# A nanobody interface with a bacterial XRE family transcriptional regulator

The target, an XRE family transcriptional regulator: MYPTPMTFDVARAGRALAQVSARTLATAAGLEKEQLRRFEKGLADLRVDERLRLEKALLKYGVGLVPEDEFGGAGVRRIFSAEKSRRIKAMENEGGPAYEDDI

The starting nanobody, numbered sequentially along its chain: QVQLVETGGGLVQPGGSLRLSCTASGFRISNYDMYWVRQAPGKGLEWLSGIDAGKPGASYARSVKGRFTISRDNAKNTLYLQMNSLQPDDTAVYFCVKVTFDDDGDPLEAYWGQGTQVTVSS

Backbone model:
Amino acid sequence: MYPTPMTFDVARAGRALAQVSARTLATAAGLEKEQLRRFEKGLADLRVDERLRLEKALLKYGVGLVPEDEFGGAGVRRIFSAEKSRRIKAMENEGGPAYEDDI
Amino acid sequence: QVQLVETGGGLVQPGGSLRLSCTASGFRISNYDMYWVRQAPGKGLEWLSGIDAGKPGASYARSVKGRFTISRDNAKNTLYLQMNSLQPDDTAVYFCVKVTFDDDGDPLEAYWGQGTQVTVSS
Repeated sequence: MYPTPMTFDVARAGRALAQVSARTLATAAGLEKEQLRRFEKGLADLRVDERLRLEKALLKYGVGLVPEDEFGGAGVRRIFSAEKSRRIKAMENEGGPAYEDDI
Repeated sequence: QVQLVETGGGLVQPGGSLRLSCTASGFRISNYDMYWVRQAPGKGLEWLSGIDAGKPGASYARSVKGRFTISRDNAKNTLYLQMNSLQPDDTAVYFCVKVTFDDDGDPLEAYWGQGTQVTVSS
């Protein structure tokens, strides 16, 4: 049961779990912010190499893909400890603009 | 310079075992979170296991829990993944990954090895 390529809705969920702005995640993935936002909305595709960079960026921020299994479909999970997740969230709140999530 | 070199991959029969090694240079593995991640052909990245910096304890993806064991040997600066009860679905390139954090604890970079191929014959 191998993980399928990350779909747009799984990617959107992944960024929510990572608790980072679209700008932060796009920068880590070598994508334009608007490119990421359009992908997350299902309005545009990413190339395979771009999708893999996004997956690596999510892993950097403590979010990993979960394969489909007998109990449910593909998804994402946190892989950082709760303490590290809290530190990342606090840093994003200090430096991340609230407006990243409005659109 | 940071380098991660994975070794120990190869061909194994279903039900078999392999131990992967990831030898690090340019840093001490005891100071950083380390992960194992795999990629099957044409598929996305699957996080498998992680070990926290400086503390005992490990976490595992459900797909490998009970079959795979992550460990490290700080004296040899080497991370290990013991893989038991291997199945054809475990066929993939296996990577070790180092995550670097700044003084405030935020992720700065993730470094990836070149990977080692594991093939489980059906």

All structures and binding outcomes here came from prediction rather than measurement.

## CDR3 and CDR1 around target K60 and F80

The first candidate carried the CDR3 edit P107L. Once it was introduced, the predicted interaction with the target weakened sharply. In the starting design, which served as the baseline, P107 rested against target K60 and Y61. With leucine, the binder could not be placed reliably. Proline restricts the backbone as leucine cannot, so the edit may have disturbed the shape of the loop.

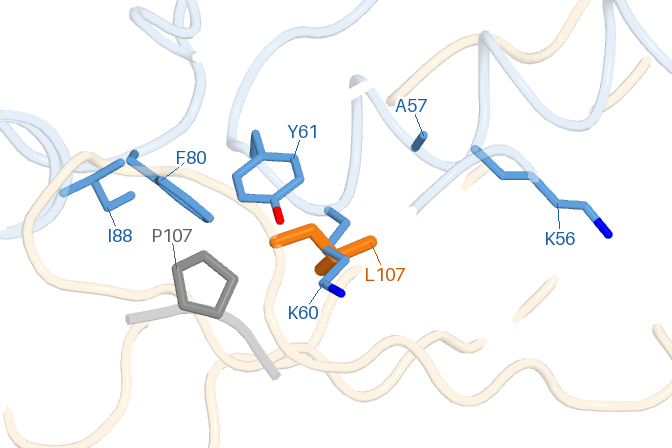
P107L is laid onto the baseline pose, with the old side chain gray, the new one orange, and target residues including K60 and Y61 blue. Throughout, dashed lines are the polar contacts of just the one model drawn; some don't hold up in repeat predictions, and the text doesn't count them.

The next candidate combined D33W in CDR1 with D106W and P107Y in CDR3. These edits probably impaired binding severely, according to the prediction. D33 had formed a salt bridge with target K84, while D106 had only grazed target I88. Bulky aromatics replaced both acids and the proline, and no dependable complex emerged to show which edit mattered.

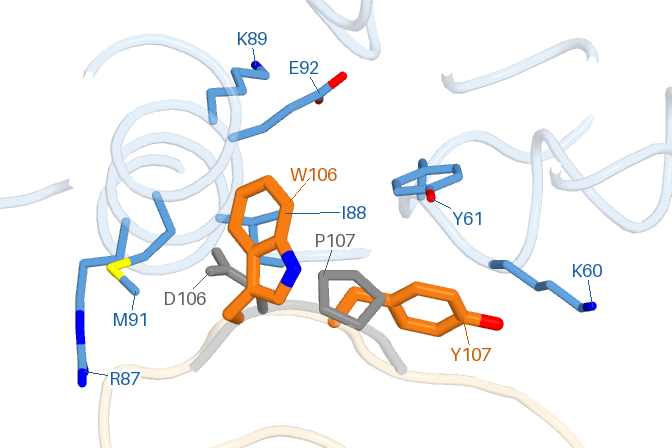
P107Y and D106W are shown with target K60, Y61, I88 and M91.

Y35K, F101Y and G105F together were predicted to make the nanobody bind far worse. Y35 in CDR1 had lain against target I79 and F80, F101 had also met F80, and G105 had brushed target R87 and I88. The new binding geometry was uncertain. A charged lysine plausibly suited the nonpolar patch poorly, although its effect was not isolated.

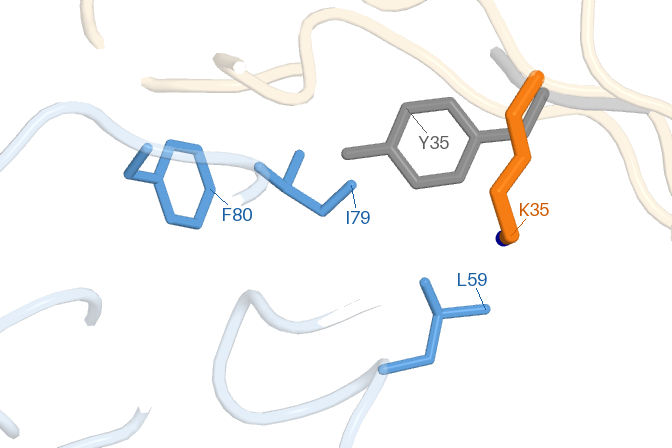
Y35K is shown beside target L59, I79 and F80.

With Y35R alone, the predicted affinity fell steeply, and the binder had no trustworthy placement. Here the loss could be assigned to position 35. A likely reading was that arginine removed a ring from target I79 and F80 and brought in a charge that those hydrophobic side chains could not compensate.

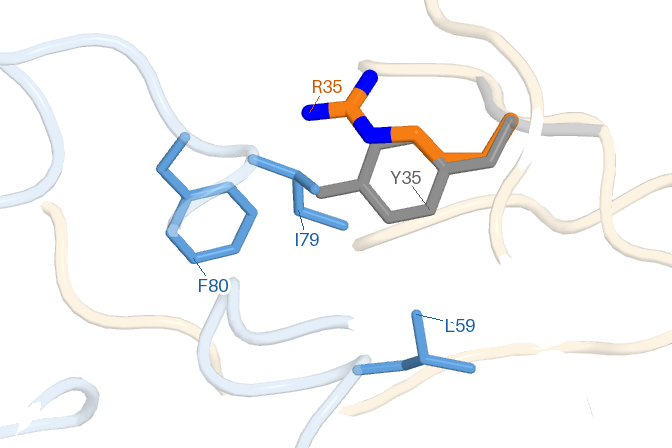
Y35R is overlaid on the baseline pose near target L59, I79 and F80.

Once V99Y was introduced in CDR3, the predicted interaction remained about as strong as before. Valine had scarcely reached target K60, whereas tyrosine lay against target K60 and F80 and hydrogen-bonded to the K60 backbone. The contacts did not explain why this brought no gain, and the edit was not kept.

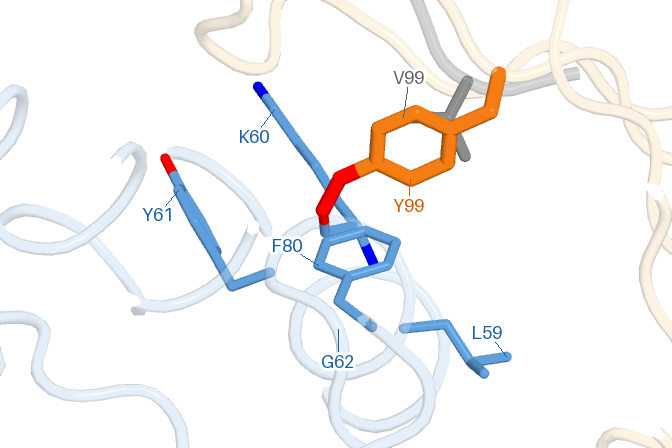
V99Y is shown with target L59, K60, Y61 and F80.

The CDR3 edits D106V, L108W and E109Y were predicted to impair binding greatly. The backbone of L108 had hydrogen-bonded to target K60, while D106 and E109 had lightly touched target I88 and K60, respectively. No reliable arrangement was found afterward. A backbone bond needs no particular side chain, but it does need the loop in place, and the larger residues may have shifted it.

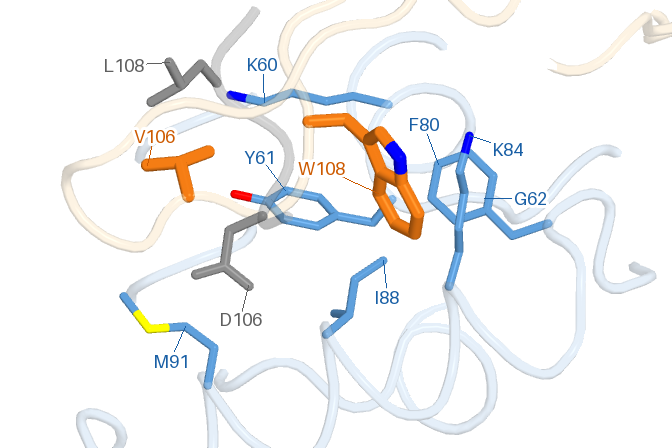
L108W and D106V are laid onto the baseline pose near target K60, F80, I88 and M91.

Y35V, F101V and A110L made the modelled binding much worse. The rings that had met target I79 and F80 both shrank to valine, while A110, at the fringe of target K60, grew larger. Lost coverage of the hydrophobic patch was a reasonable suspect, but the complex was too uncertain to confirm it.

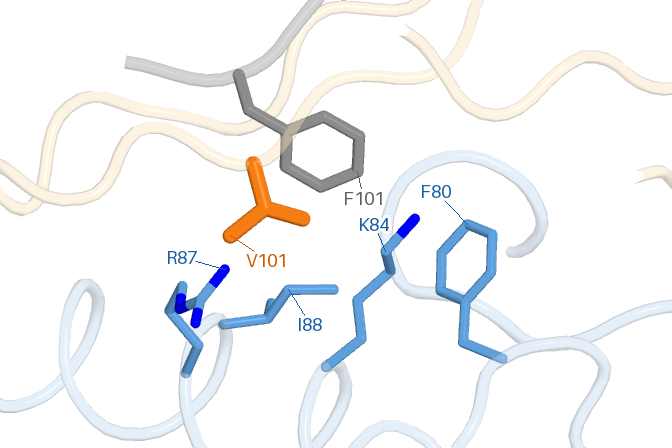
F101V is shown with target F80, K84, R87 and I88.

With F101W, P107F and E109D, the computed affinity dropped far below the baseline, and no convincing bound structure remained. Position 101, by target F80, stayed aromatic, and position 109, by target K60, stayed acidic. Losing the proline beside target Y61 might have been enough, as with P107L, though even conservative edits can fit badly.

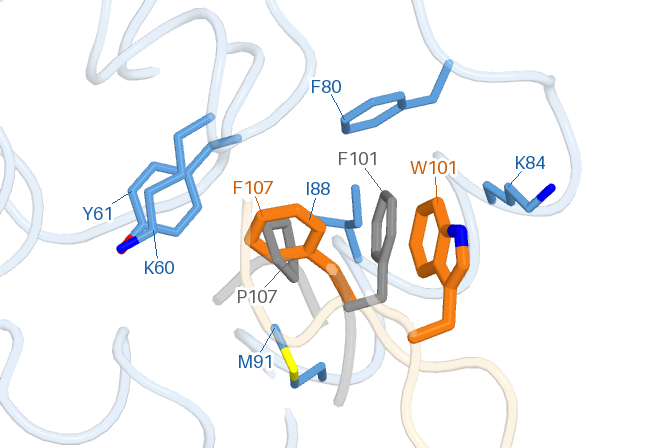
P107F and F101W are shown among target K60, Y61, F80 and I88.

Once D33E, G105D and E109P were introduced, the predicted interaction weakened greatly. The edits lengthened the acid paired with target K84, removed a flexible glycine near target R87 and I88, and put a proline right after the backbone bond from L108 to target K60. CDR3 may have been strained, but the new contacts could not be established.

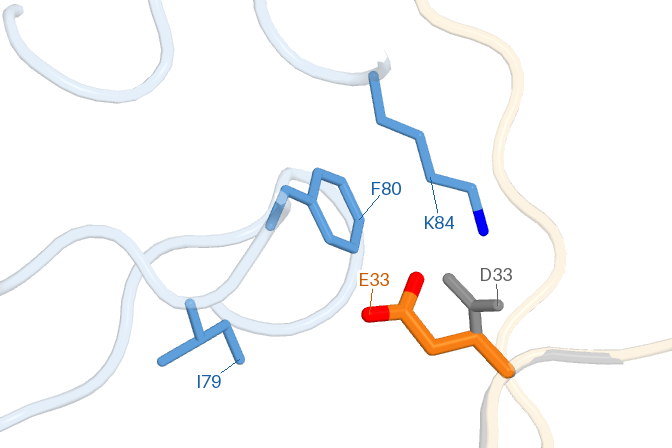
D33E is overlaid on the baseline pose with target I79, F80 and K84.

## The CDR3 backbone and the CDR2 edge

L108I probably made no real difference to binding, as modelled, and was not carried forward. Isoleucine kept the backbone hydrogen bond that leucine had made to target K60. Because that contact used the main chain, a side chain of similar size and character could apparently stand in.

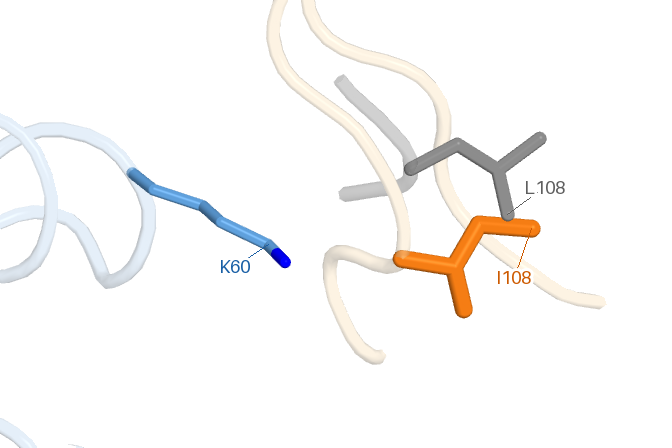
L108I is shown beside target K60.

The CDR2 edits P56D and G57S, combined with P107L, were predicted to make binding far worse. Neither CDR2 residue had been in steady contact with the target, while P107 had leaned on target K60 and Y61. As with P107L alone, the binder lacked a credible placement, so the CDR2 edits offered no rescue.

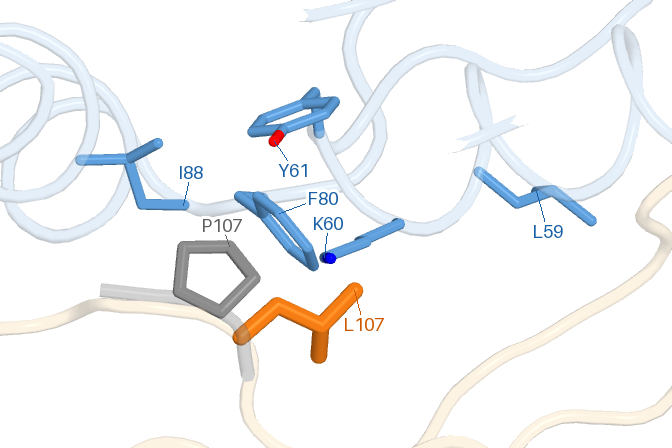
P107L is shown with target K60, Y61, F80 and I88.

With A58T in CDR2, the expected affinity stayed about where it was. Neither alanine nor threonine held a lasting contact with the target. A hydrogen bond appeared elsewhere, from the backbone of framework T91 to target Y2, but it brought no evident benefit, and the baseline stood.

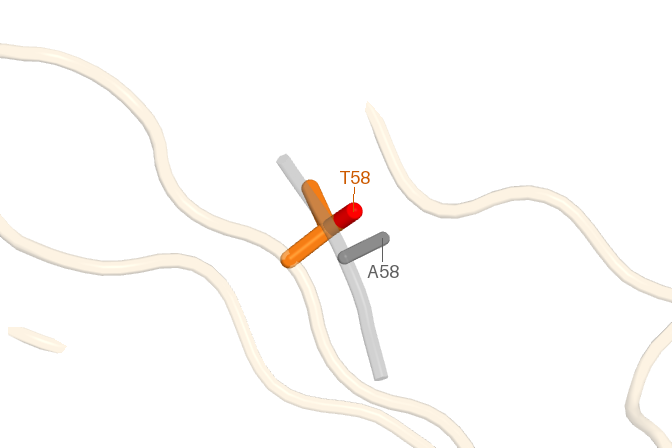
A58T is shown with no target residue close enough to draw.

Once P107G was introduced, the computed interaction weakened drastically. Glycine left no side chain to meet target K60 and Y61, and the binder's position became uncertain. Both a larger and a smaller residue had now failed as lone edits, suggesting that proline's compact ring and backbone restraint were what suited this site.

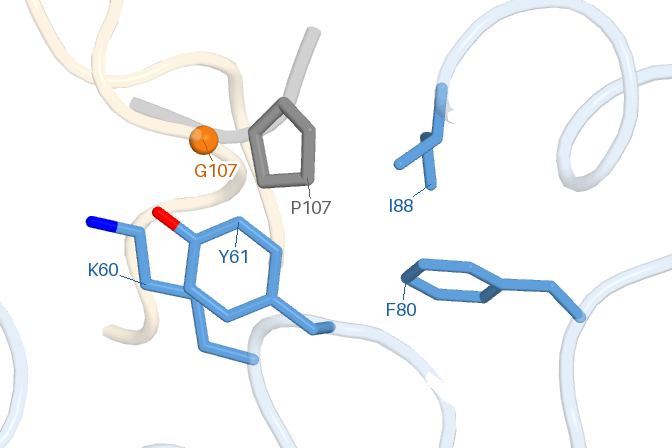
P107G is laid onto the baseline pose near target K60, Y61, F80 and I88.

## The loops facing the target helix from E83 to E92

D106M in CDR3 was predicted to improve binding, and this candidate became the baseline. Aspartate had only skimmed target I88, whereas methionine nestled against both I88 and M91. A flexible, nonpolar side chain probably matched this hydrophobic face of the helix better than a short, charged one. Binder D104 also came against target M91, and binder Y35 gained a contact with target L59 as framework L45 lost its own.

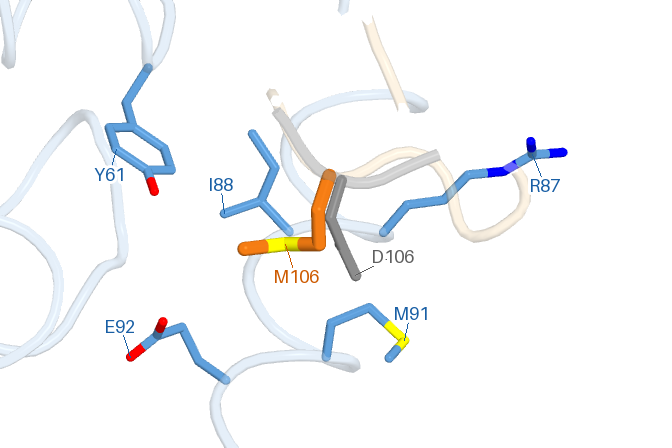
D106M is shown with target R87, I88, M91 and E92.

Adding D33E, Y35T and V99Y made the nanobody bind far better in the prediction, and all three joined D106M in the baseline. E33 lay against target K84 without the earlier salt bridge. T35 only grazed target I79, where tyrosine had covered L59 and I79, and Y99 pressed against target K60 and F80, which valine had hardly engaged. Elsewhere, binder K55 formed a salt bridge with target E83, L45 regained target L59, and P107 lost its contact with target K60.

No single edit could take the credit. V99Y had been neutral in the starting design, and another small residue at position 35, valine, had appeared in a failed combination. One possibility was that shrinking residue 35 helped when Y99 supplied a replacement ring beside target F80.

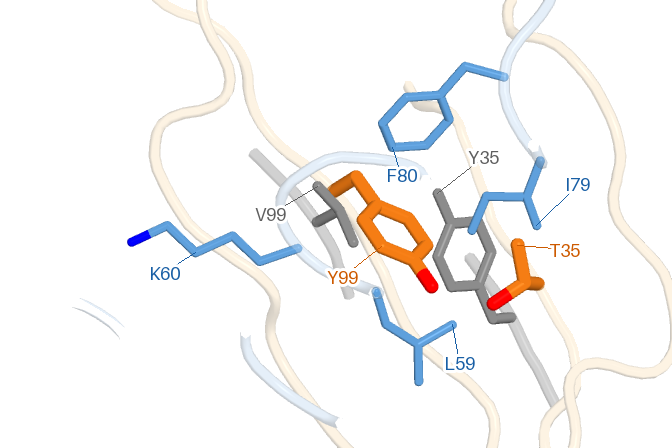
V99Y and Y35T are shown with target L59, K60, I79 and F80.

With G105I in CDR3, the predicted affinity fell, and the edit was dropped. Glycine had lightly touched target R87 and I88, but isoleucine found no steady partner. Binder K55 lost its salt bridge to target E83, D104 left target M91, and F101 moved from target F80 to I88. A salt bridge from E33 to target K84 and a hydrogen bond from Y99 to the target L59 backbone evidently did not compensate. The branched side chain may have forced the loop out of a shape that glycine allowed.

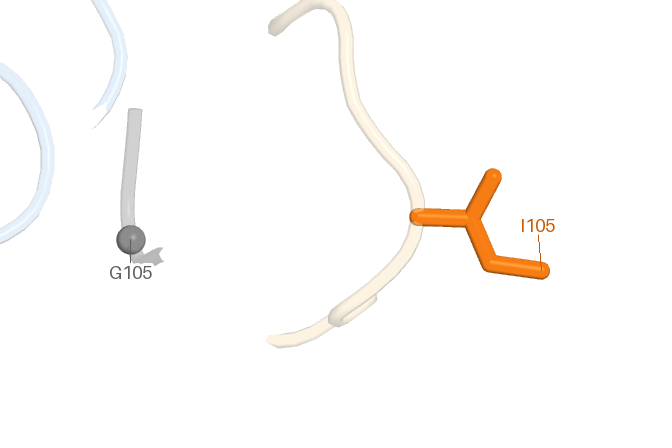
G105I is shown with the baseline binder laid onto the new pose and no target residue near enough to draw.

Once T35A, P107N and E109S were introduced, the modelled interaction weakened, so the baseline was retained. A35 lost threonine's light touch on target I79. P107 had sat against target Y61 and I88, whereas asparagine merely brushed M91, and position 109 remained marginal to target K60. E33 gained a salt bridge to target K84 and Y99 engaged target L59, but binder K55, Y60 and F101 lost their links to target E83, R77 and F80, respectively. Removing the proline was again a plausible cause, though not an isolated one.

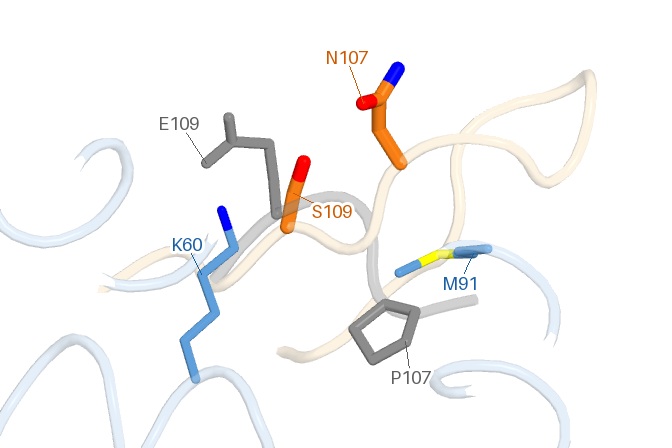
P107N and E109S are shown near target K60 and M91, with the baseline binder laid onto the new pose.

K55R in CDR2 was predicted to make little difference to binding and was not adopted. Arginine preserved lysine's salt bridge with target E83, suggesting that either positive side chain could serve. The backbone hydrogen bond from binder Y60 to target R77 disappeared without a clear cost.

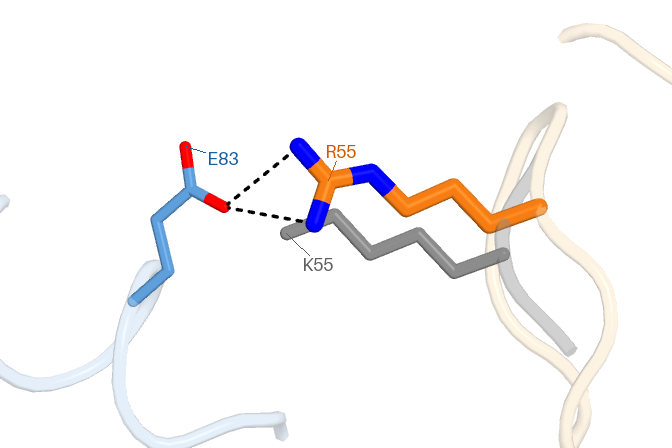
K55R is shown beside target E83.

## The whole interface

The best design carried D33E, Y35T, V99Y and D106M. It was predicted to bind far better than the start, with moderate confidence in its modelled interface.

Its sequence: QVQLVETGGGLVQPGGSLRLSCTASGFRISNYEMTWVRQAPGKGLEWLSGIDAGKPGASYARSVKGRFTISRDNAKNTLYLQMNSLQPDDTAVYFCVKYTFDDDGMPLEAYWGQGTQVTVSS

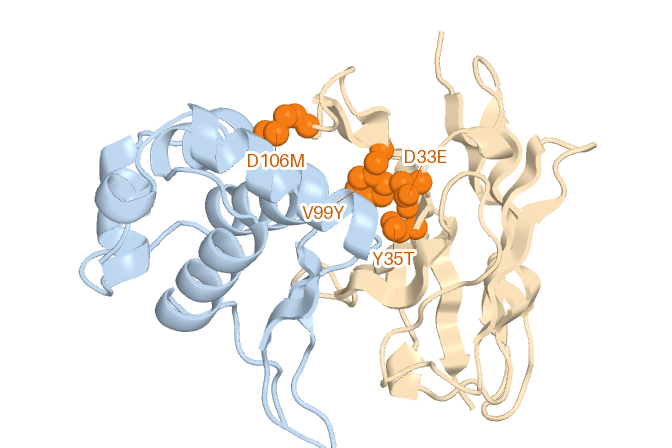
The final complex is shown with the target pale blue, the binder pale orange, and the side chains that differ from the start as orange spheres.

The predictions favored a binder that covered the target's nonpolar patches with both framework and CDR3. Framework V37, L45 and W112 gathered around target L59, and W47 lay against target R77 and I79, although these positions were never varied. In CDR3, the favored residues were aromatic Y99 and F101 at target F80, proline at 107 against target Y61 and I88, and nonpolar methionine at 106 against target I88 and M91. Glycine was preferred to isoleucine at 105.

Polar contacts allowed some latitude. Leucine or isoleucine at binder position 108 kept the backbone bond to target K60, and lysine or arginine at 55 paired with target E83. Glutamate at 33, beside target K84, and threonine at 35 were favored as a set with Y99. The predictions argued against replacing P107, placing a positive charge at 35, or stripping aromatic cover from target F80.